# Designing a minibinder for a FecR family protein

The target is a FecR family protein from Hyphomicrobiales, possibly a single domain of it. Its site consists of strands and neighbouring loops, which a 70-residue minibinder meets with helix 2, helix 3 and the loop between them.

Target: MDTIGIGHVTRRRVVGLAGGLLAAGVAGSARANENDEPVGVVGDAEGAAFARRQSTRRLEVRSSILLGDLVWTAARSRAALDLDGGTRINLGPKARLRIDRFVAAAGGTLELGEGALVFDRPDDLPKLDLQVRTTFGLIGVRGTRFFAGPSRGSFGVFVARGSVRVYTGGAERVLEAGDGVDIPARFARPSPVKKWGAARVDEAFASVLG

Starting binder: EIKLEDFSEEKAEEYLDELRNSKNPEETYEKIFEEIREYNKKFFLNKKFKELKDKLDIEMYAVAGELAEQ

Predicted starting complex, target first:
């Protein structure tokens, strides 16, 4: 009997709490689902944004983002996700992003199923080993600011700062600051790398950021 | 339950063959990725797993691209 493990309250067990008597940790009791692992929070939201693992929940500023969430935005809606460890992902309208795997100090895998995002990780933070999987291609990311999503009739990837690698159609492209590519169809080879003009860059970022 | 040793080079080649022989490459790709996702949940930080997974991901995009051109 004494050697039998006793269940432990491992998370903040705070449901319905006001007044923080158990201020020791707060967030502690998001134990409604034992596998809920928070990996970030919503830093900003405009319009309607949602997340789902088993059931759908509406996201608001300060809502938790959980490992495995499918996050999406409605028409004319936007969301900013602040992942633990300093990475921000902005989602434009009608975007769908799954947080497939994320470890704040190491990286992970994100899946962009629809729409566009802007990814930003400041230069002064440790590099991550992160991949953004899309139906158009695989984007390898370490510490960058970049856009990925529909642009000018194709799926565009543009780097504002740092570098990324884009893999699809049996080809690899290395993009550095100012560079972009177009992927015209699912799994197609990317275009050659080109500098995007300022008007296209502004349009792409505004489509996500507003 | 899934184990790290089950995600081997032989398994990766089986996935690629499955995709190459598929009548519906997009559906087959997604099915394979679902299986890989389960390994990734448990073994993301393992260096050997990550190297093999990254290589397999790239090869799957190449195979899917070849099939889409047909």
């Amino acid at each position: 009997m004494d050697t039998i493990g006793i269940g432990h309250v491992t998370r903040r067990r705070v449901v319905g709490l006001a007044g923080g008597l158990l201020a020791a940790g707060v967030a502690g009791s998001a134990r409604a689902n034992e596998n809920d692992e928070p990996v970030g929070v919503v830093g900003d939201a405009e319009g309607a944004a949602f997340a789902r693992r088993q059931s759908t929940r509406r996201l608001e500023v300060r809502s938790s983002i959980l490992l495995g969430d499918l996050v999406w935005t409605a028409a004319r809606s936007r969301a900013a996700l602040d992942l633990d460890g300093g990475t921000r992902i902005n989602l434009g309208p009608k975007a769908r992003l799954r947080i497939d795997r994320f470890v704040a100090a190491a990286g992970g895998t994100l899946e962009l199923g629809e729409g566009a995002l802007v990814f930003d990780r400041p230069d002064d933070l440790p590099k991550l080993d992160l991949q953004v999987r899309t139906t158009f291609g695989l984007i390898g990311v370490r510490g960058t600011r970049f856009f990925a999503g529909p642009s000018r009739g194709s799926f565009g990837v543009f780097v504002a700062r740092g570098s990324v690698r884009v893999y699809t159609g049996g080809a690899e492209r290395v993009l550095e600051a100012g560079d972009g590519v177009d992927i015209p169809a699912r799994f197609a080879r990317p275009s050659p790398v080109k500098k995007w003009g300022a008007a296209r860059v502004d349009e792409a970022f505004a489509s996500v950021l507003g | 339950e899934i184990k790290l040793e089950d995600f081997s080079e032989e398994k990766a080649e089986e996935y690629l063959d499955e995709l190459r022989n598929s009548k519906n490459p997009e559906e087959t790709y997604e099915k394979i990725f679902e299986e890989i996702r389960e390994y990734n949940k448990k073994f993301f930080l393992n260096k050997k797993f990550k190297e093999l997974k990254d290589k397999l991901d790239i090869e799957m995009y190449a195979v899917a691209g070849e099939l889409a051109e047909q």

All structures and binding changes here are computed predictions, not laboratory measurements. Each candidate is built on, and compared with, the template: the best design so far. Residues belong to the binder unless marked as the target's.

## Polar contacts and packing on the helices

Does E26->K make this binder stickier to the target?

Prediction: No, about equally sticky. On helix 2, E26 forms a salt bridge with target R186, whereas lysine only rests against it. Elsewhere, E34 gains a bridge to target R98 and R37 loses one to target E111. The E26 bridge appears dispensable, and the template is unchanged.

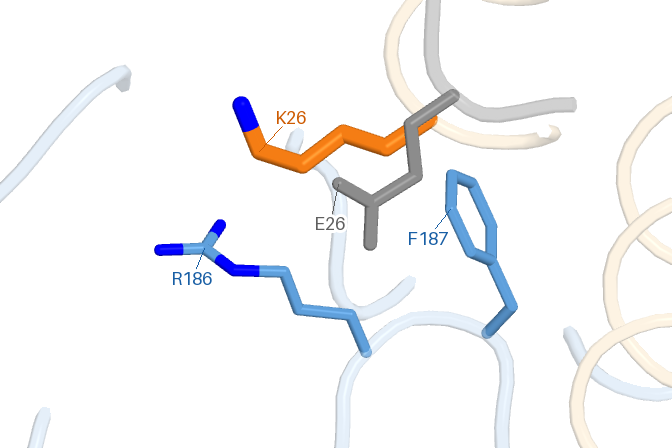
E26->K beside target R186 and F187, with the old side chain gray, the new one orange and target residues blue. Here and below, any dashes link polar atoms that lie close in one sampled model; a bond that most other predictions lack is treated as absent in the text.

Consider K50->R with D54->L. Does the pair raise, lower or preserve binding?

Prediction: Raises it. On helix 3, arginine keeps lysine's salt bridge to target D129. Leucine gives up aspartate's hydrogen bond to target Q131 and only grazes target Q131 and L138. Removing a charge near a hydrophobic residue may help, but neither substitution is tested alone. Both enter the template.

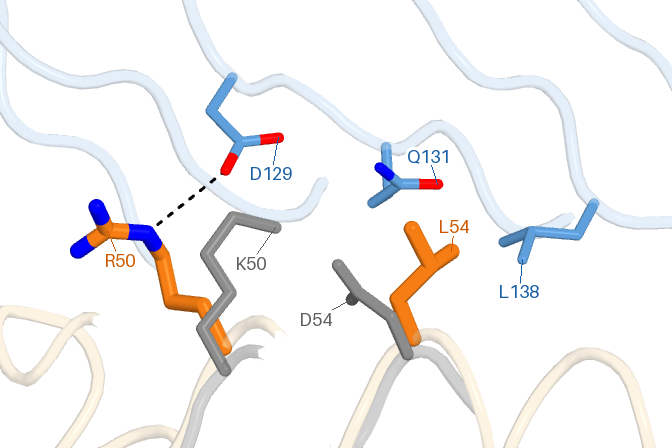
K50->R and D54->L with target D129, Q131 and L138.

Do R50->S and Y61->G make the binder bind better?

Prediction: No, it binds far worse. In the template, R50 pairs with target D129, while Y61, also on helix 3, hydrogen-bonds to the target's T134 backbone and lies against its G137, L138, T168 and F187. The candidate cannot be placed reliably, so loss of these contacts is only a likely explanation.

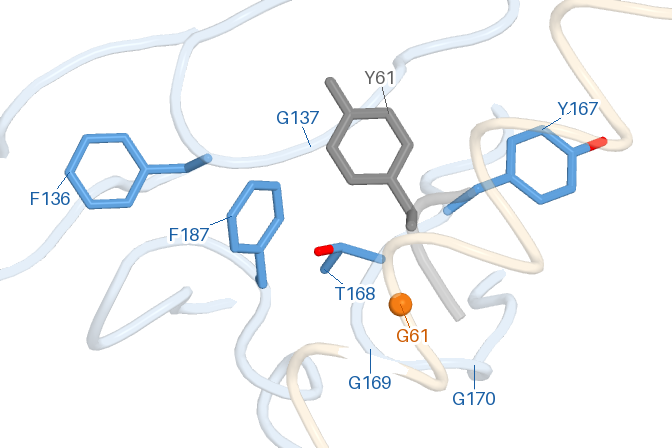
Y61->G overlaid on the template's pose, near target G137, T168 and F187.

Does D57->T make the binder stickier?

Prediction: Yes, stickier. Aspartate on helix 3 hardly reaches target L138, while threonine packs against it, plausibly because an uncharged side chain with a methyl group suits leucine better. The binder shifts, and K53 gains a hydrogen bond to target T109. T57 is carried forward.

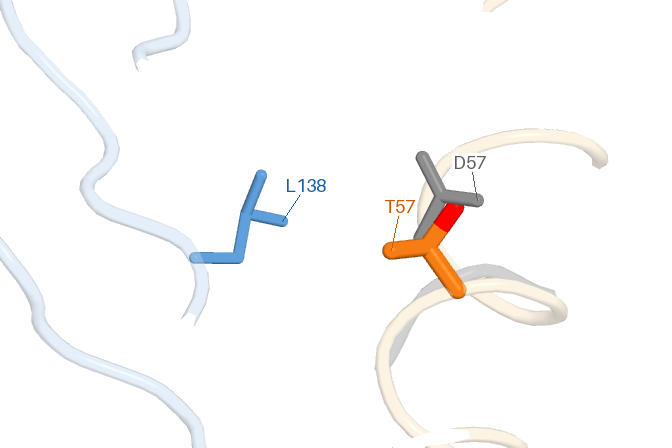
D57->T beside target L138.

Consider R37->K with Y61->K. Does binding rise, fall or hold?

Prediction: It falls sharply. The template's R37, on helix 2, forms salt bridges with target D100 and E111, and Y61 covers the patch around target L138 and F187. No dependable pose emerges for the candidate. A charged lysine probably suits that patch poorly, though this pair cannot separate the two effects.

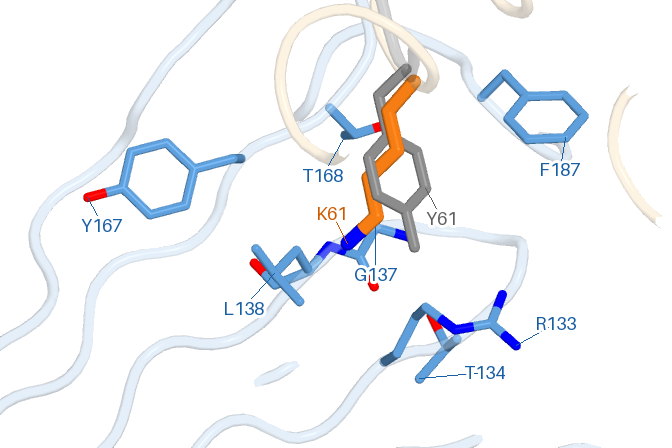
Y61->K overlaid on the template's pose, near target T134, L138 and F187.

## Helix 2 and the adjoining loop

Does N40->R improve binding?

Prediction: No, it binds far worse. N40, on helix 2, hydrogen-bonds to target D100 and T109. Arginine instead forms salt bridges with target D100 and E111, but the binder moves, parting L45 from target V103 and K53 from target T109. Accommodating the long side chain seems to cost more than its bridges return.

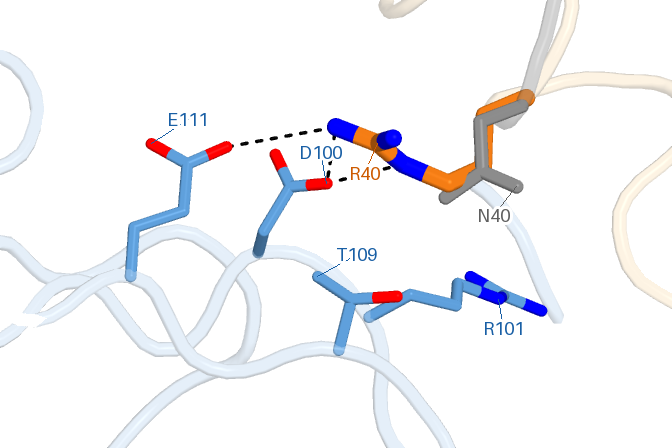
N40->R near target D100, T109 and E111, with the old binder overlaid on the new pose.

Do F44->L and Y61->L make the binder stickier?

Prediction: No, less sticky. F44, in the loop, spans target R101, V103, G107 and G108; leucine reaches only the first. L61 still packs against the target but lacks tyrosine's backbone hydrogen bonds. The pose shifts, and Y29 and N40 lose hydrogen bonds to target R133 and D100, respectively. Either missing ring could contribute.

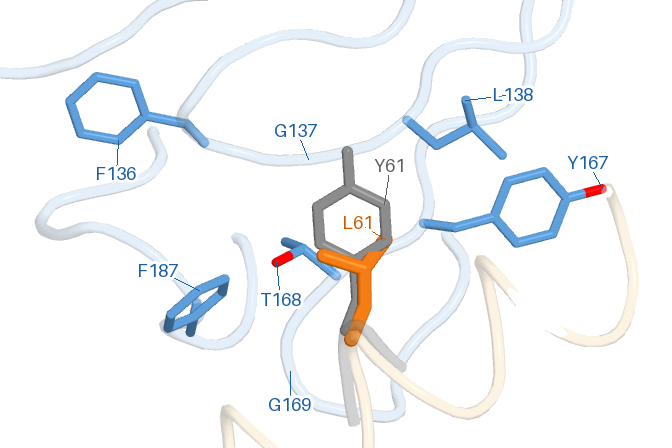
Y61->L among target G137, Y167, T168 and F187.

Consider E30->W with F33->D. Do they raise, lower or preserve binding?

Prediction: They lower it. On helix 2, E30 only skims the target, while tryptophan contacts target H8, E111, T134 and T135. F33 leans on target R133; aspartate adds a salt bridge there but sits near negatively charged target E111. The binder shifts and R37 loses both salt bridges, so the disruption apparently outweighs the added contacts.

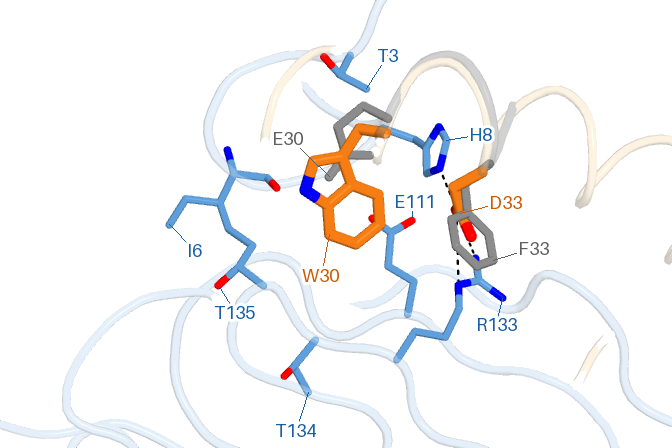
E30->W and F33->D with target H8, E111, R133, T134 and T135.

Do N40->E and E66->K make the binder bind better?

Prediction: Yes, binding goes up. In a shifted pose, glutamate keeps the hydrogen bond to target T109, drops the one to target D100 and packs against target R101, whose positive charge may suit it better than arginine. Position 66, on helix 3, has no lasting target contact before or after, but its contribution cannot be excluded. Both substitutions join the template.

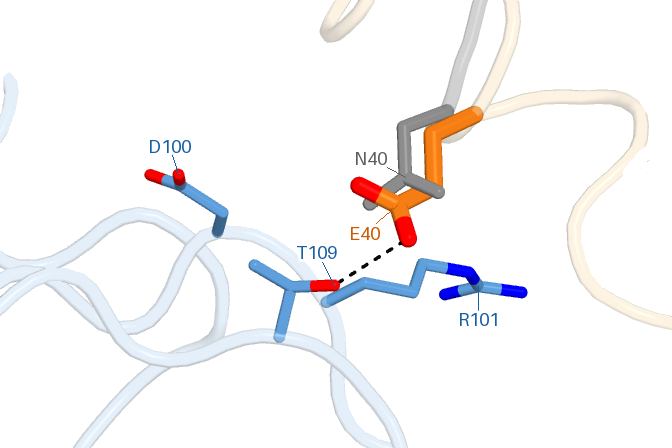
N40->E beside target D100, R101 and T109.

## Side chains along the helical faces

Do Y29->M and K53->S make the binder stickier?

Prediction: No, about equally sticky. On helix 2, methionine keeps tyrosine's contact with target F187 but loses its hydrogen bonds to target R133 and T134. Serine loses lysine's bond to target T109. These polar contacts seem to add little, perhaps because water can replace them. The template stays.

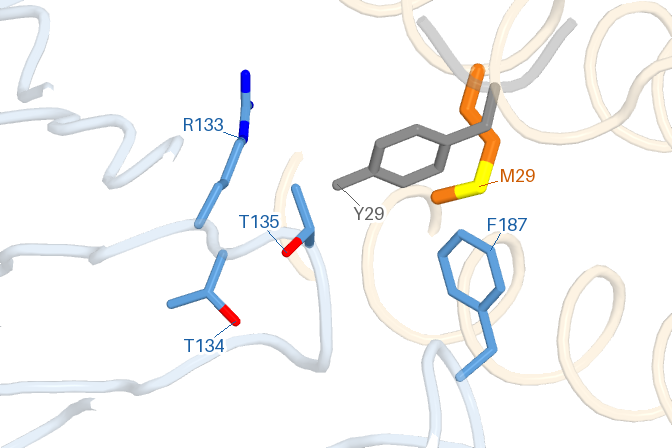
Y29->M with target R133, T134 and F187.

Consider E30->Y with I58->V. Does binding rise, fall or hold?

Prediction: It holds. Tyrosine trades glutamate's like-charge approach to target E111 for packing against target T135, but E34 now nears that same acid, possibly cancelling any benefit. On helix 3, valine touches target Y167 as isoleucine does. Neither substitution is kept.

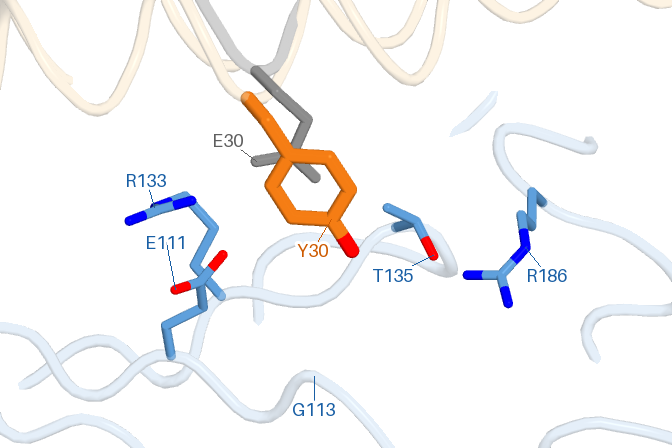
E30->Y near target E111, R133 and T135.

Does R37->K alone improve binding?

Prediction: No, binding stays about the same. Lysine stops packing against target R98 but retains the salt bridge to target D100, so either positive side chain seems adequate. This points to Y61->K as the main problem in the earlier pair, although the template has since changed. R37 remains.

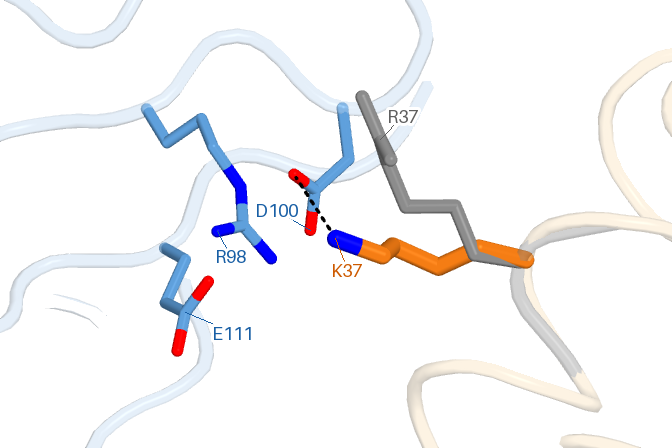
R37->K near target R98, D100 and E111, with the old binder overlaid on the new pose.

Does I58->V alone make the binder stickier?

Prediction: No, about equally sticky. Both branched side chains rest on target Y167, and K53 picks up a hydrogen bond to target Q131. Isoleucine's extra carbon appears unnecessary, though the template retains it.

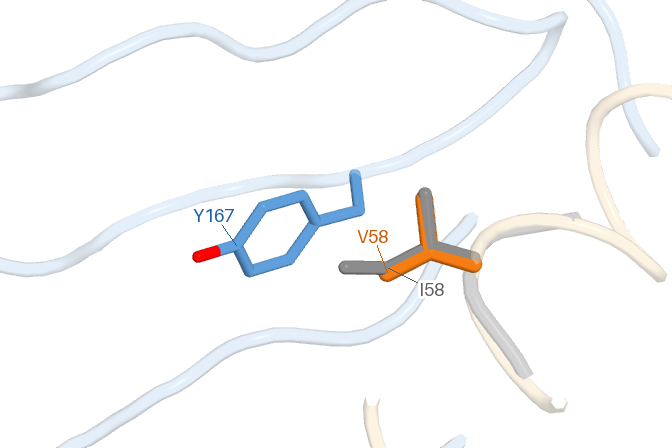
I58->V beside target Y167.

## Aromatic positions in the loop and helices

Consider Y29->F with F44->Y. Does the pair raise, lower or preserve binding?

Prediction: Preserves it. F29 loses tyrosine's hydrogen bonds but stays against target F187. Y44 keeps most of phenylalanine's packing and adds a hydrogen bond to the target's G108 backbone. E30 gains salt bridges to target R133 and R186, while R50 loses its bridge to target D129. The retained rings may explain the tolerance. Neither substitution is adopted.

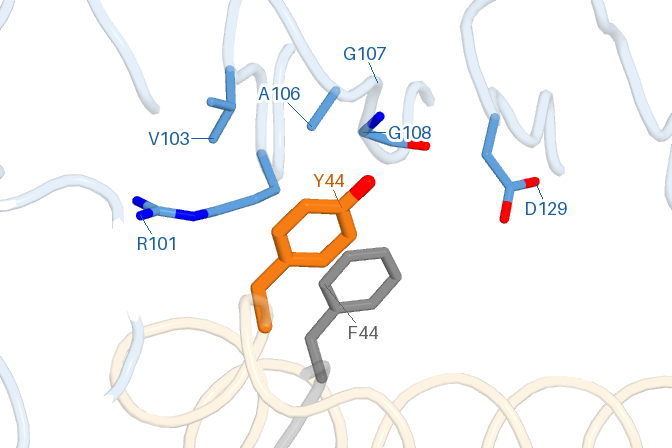
F44->Y among target R101, V103, G107 and G108.

Does Y61->N make the binder bind better?

Prediction: No, it binds far worse. Asparagine hydrogen-bonds to the backbone of target Y167 instead of target T134, and loses the packing against target G137, L138, T168 and F187. This single substitution suggests that a hydrogen bond cannot replace the ring's broad surface.

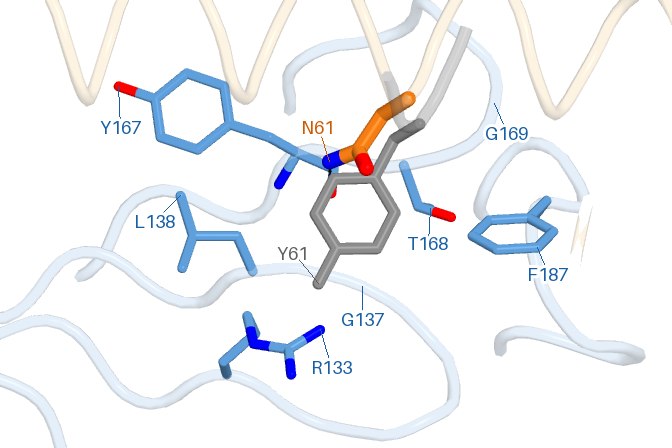
Y61->N among target G137, L138, Y167 and F187.

Do F44->I and A62->G make the binder stickier?

Prediction: No, far less sticky. Isoleucine keeps contact with target R101 but loses phenylalanine's reach across target V103, A106, G107 and G108. Position 62 only brushes target G169 and G170 either way. Lost loop packing is a plausible cause, as with leucine, but glycine may also destabilize helix 3.

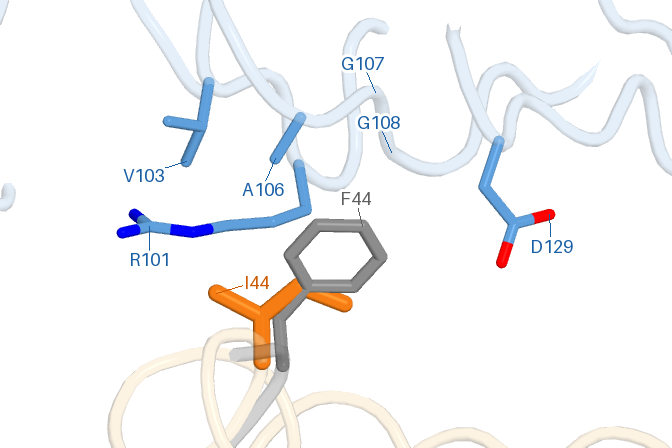
F44->I among target R101, V103, A106 and G108.

## The whole interface

The best design carries N40->E, K50->R, D54->L, D57->T and E66->K. It is predicted to bind far better than the starting binder, and its interface is modelled with confidence.

Final binder: EIKLEDFSEEKAEEYLDELRNSKNPEETYEKIFEEIREYEKKFFLNKKFRELKLKLTIEMYAVAGKLAEQ

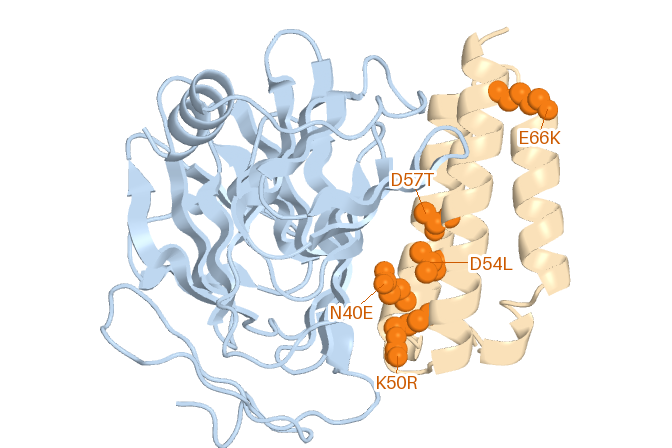
The final complex, with the target pale blue, the binder pale orange and side chains that differ from the start as orange spheres.

The predictions favor two aromatic anchors: tyrosine at 61, against target G137, L138, T168 and F187, and phenylalanine or tyrosine at 44, across target R101, V103, G107 and G108. The evidence is firmer for 61, since 44 is never changed alone.

Around these, they favor threonine at 57 against target L138 and, as parts of paired substitutions, glutamate at 40 and leucine at 54. They accept arginine or lysine at 37, isoleucine or valine at 58, and tyrosine, phenylalanine or methionine at 29.

They disfavor small or charged residues at 61, aliphatic replacements for either anchor, arginine at 40, and W30 combined with D33. On this target, a new salt bridge seems a poor trade when it displaces contacts already in place.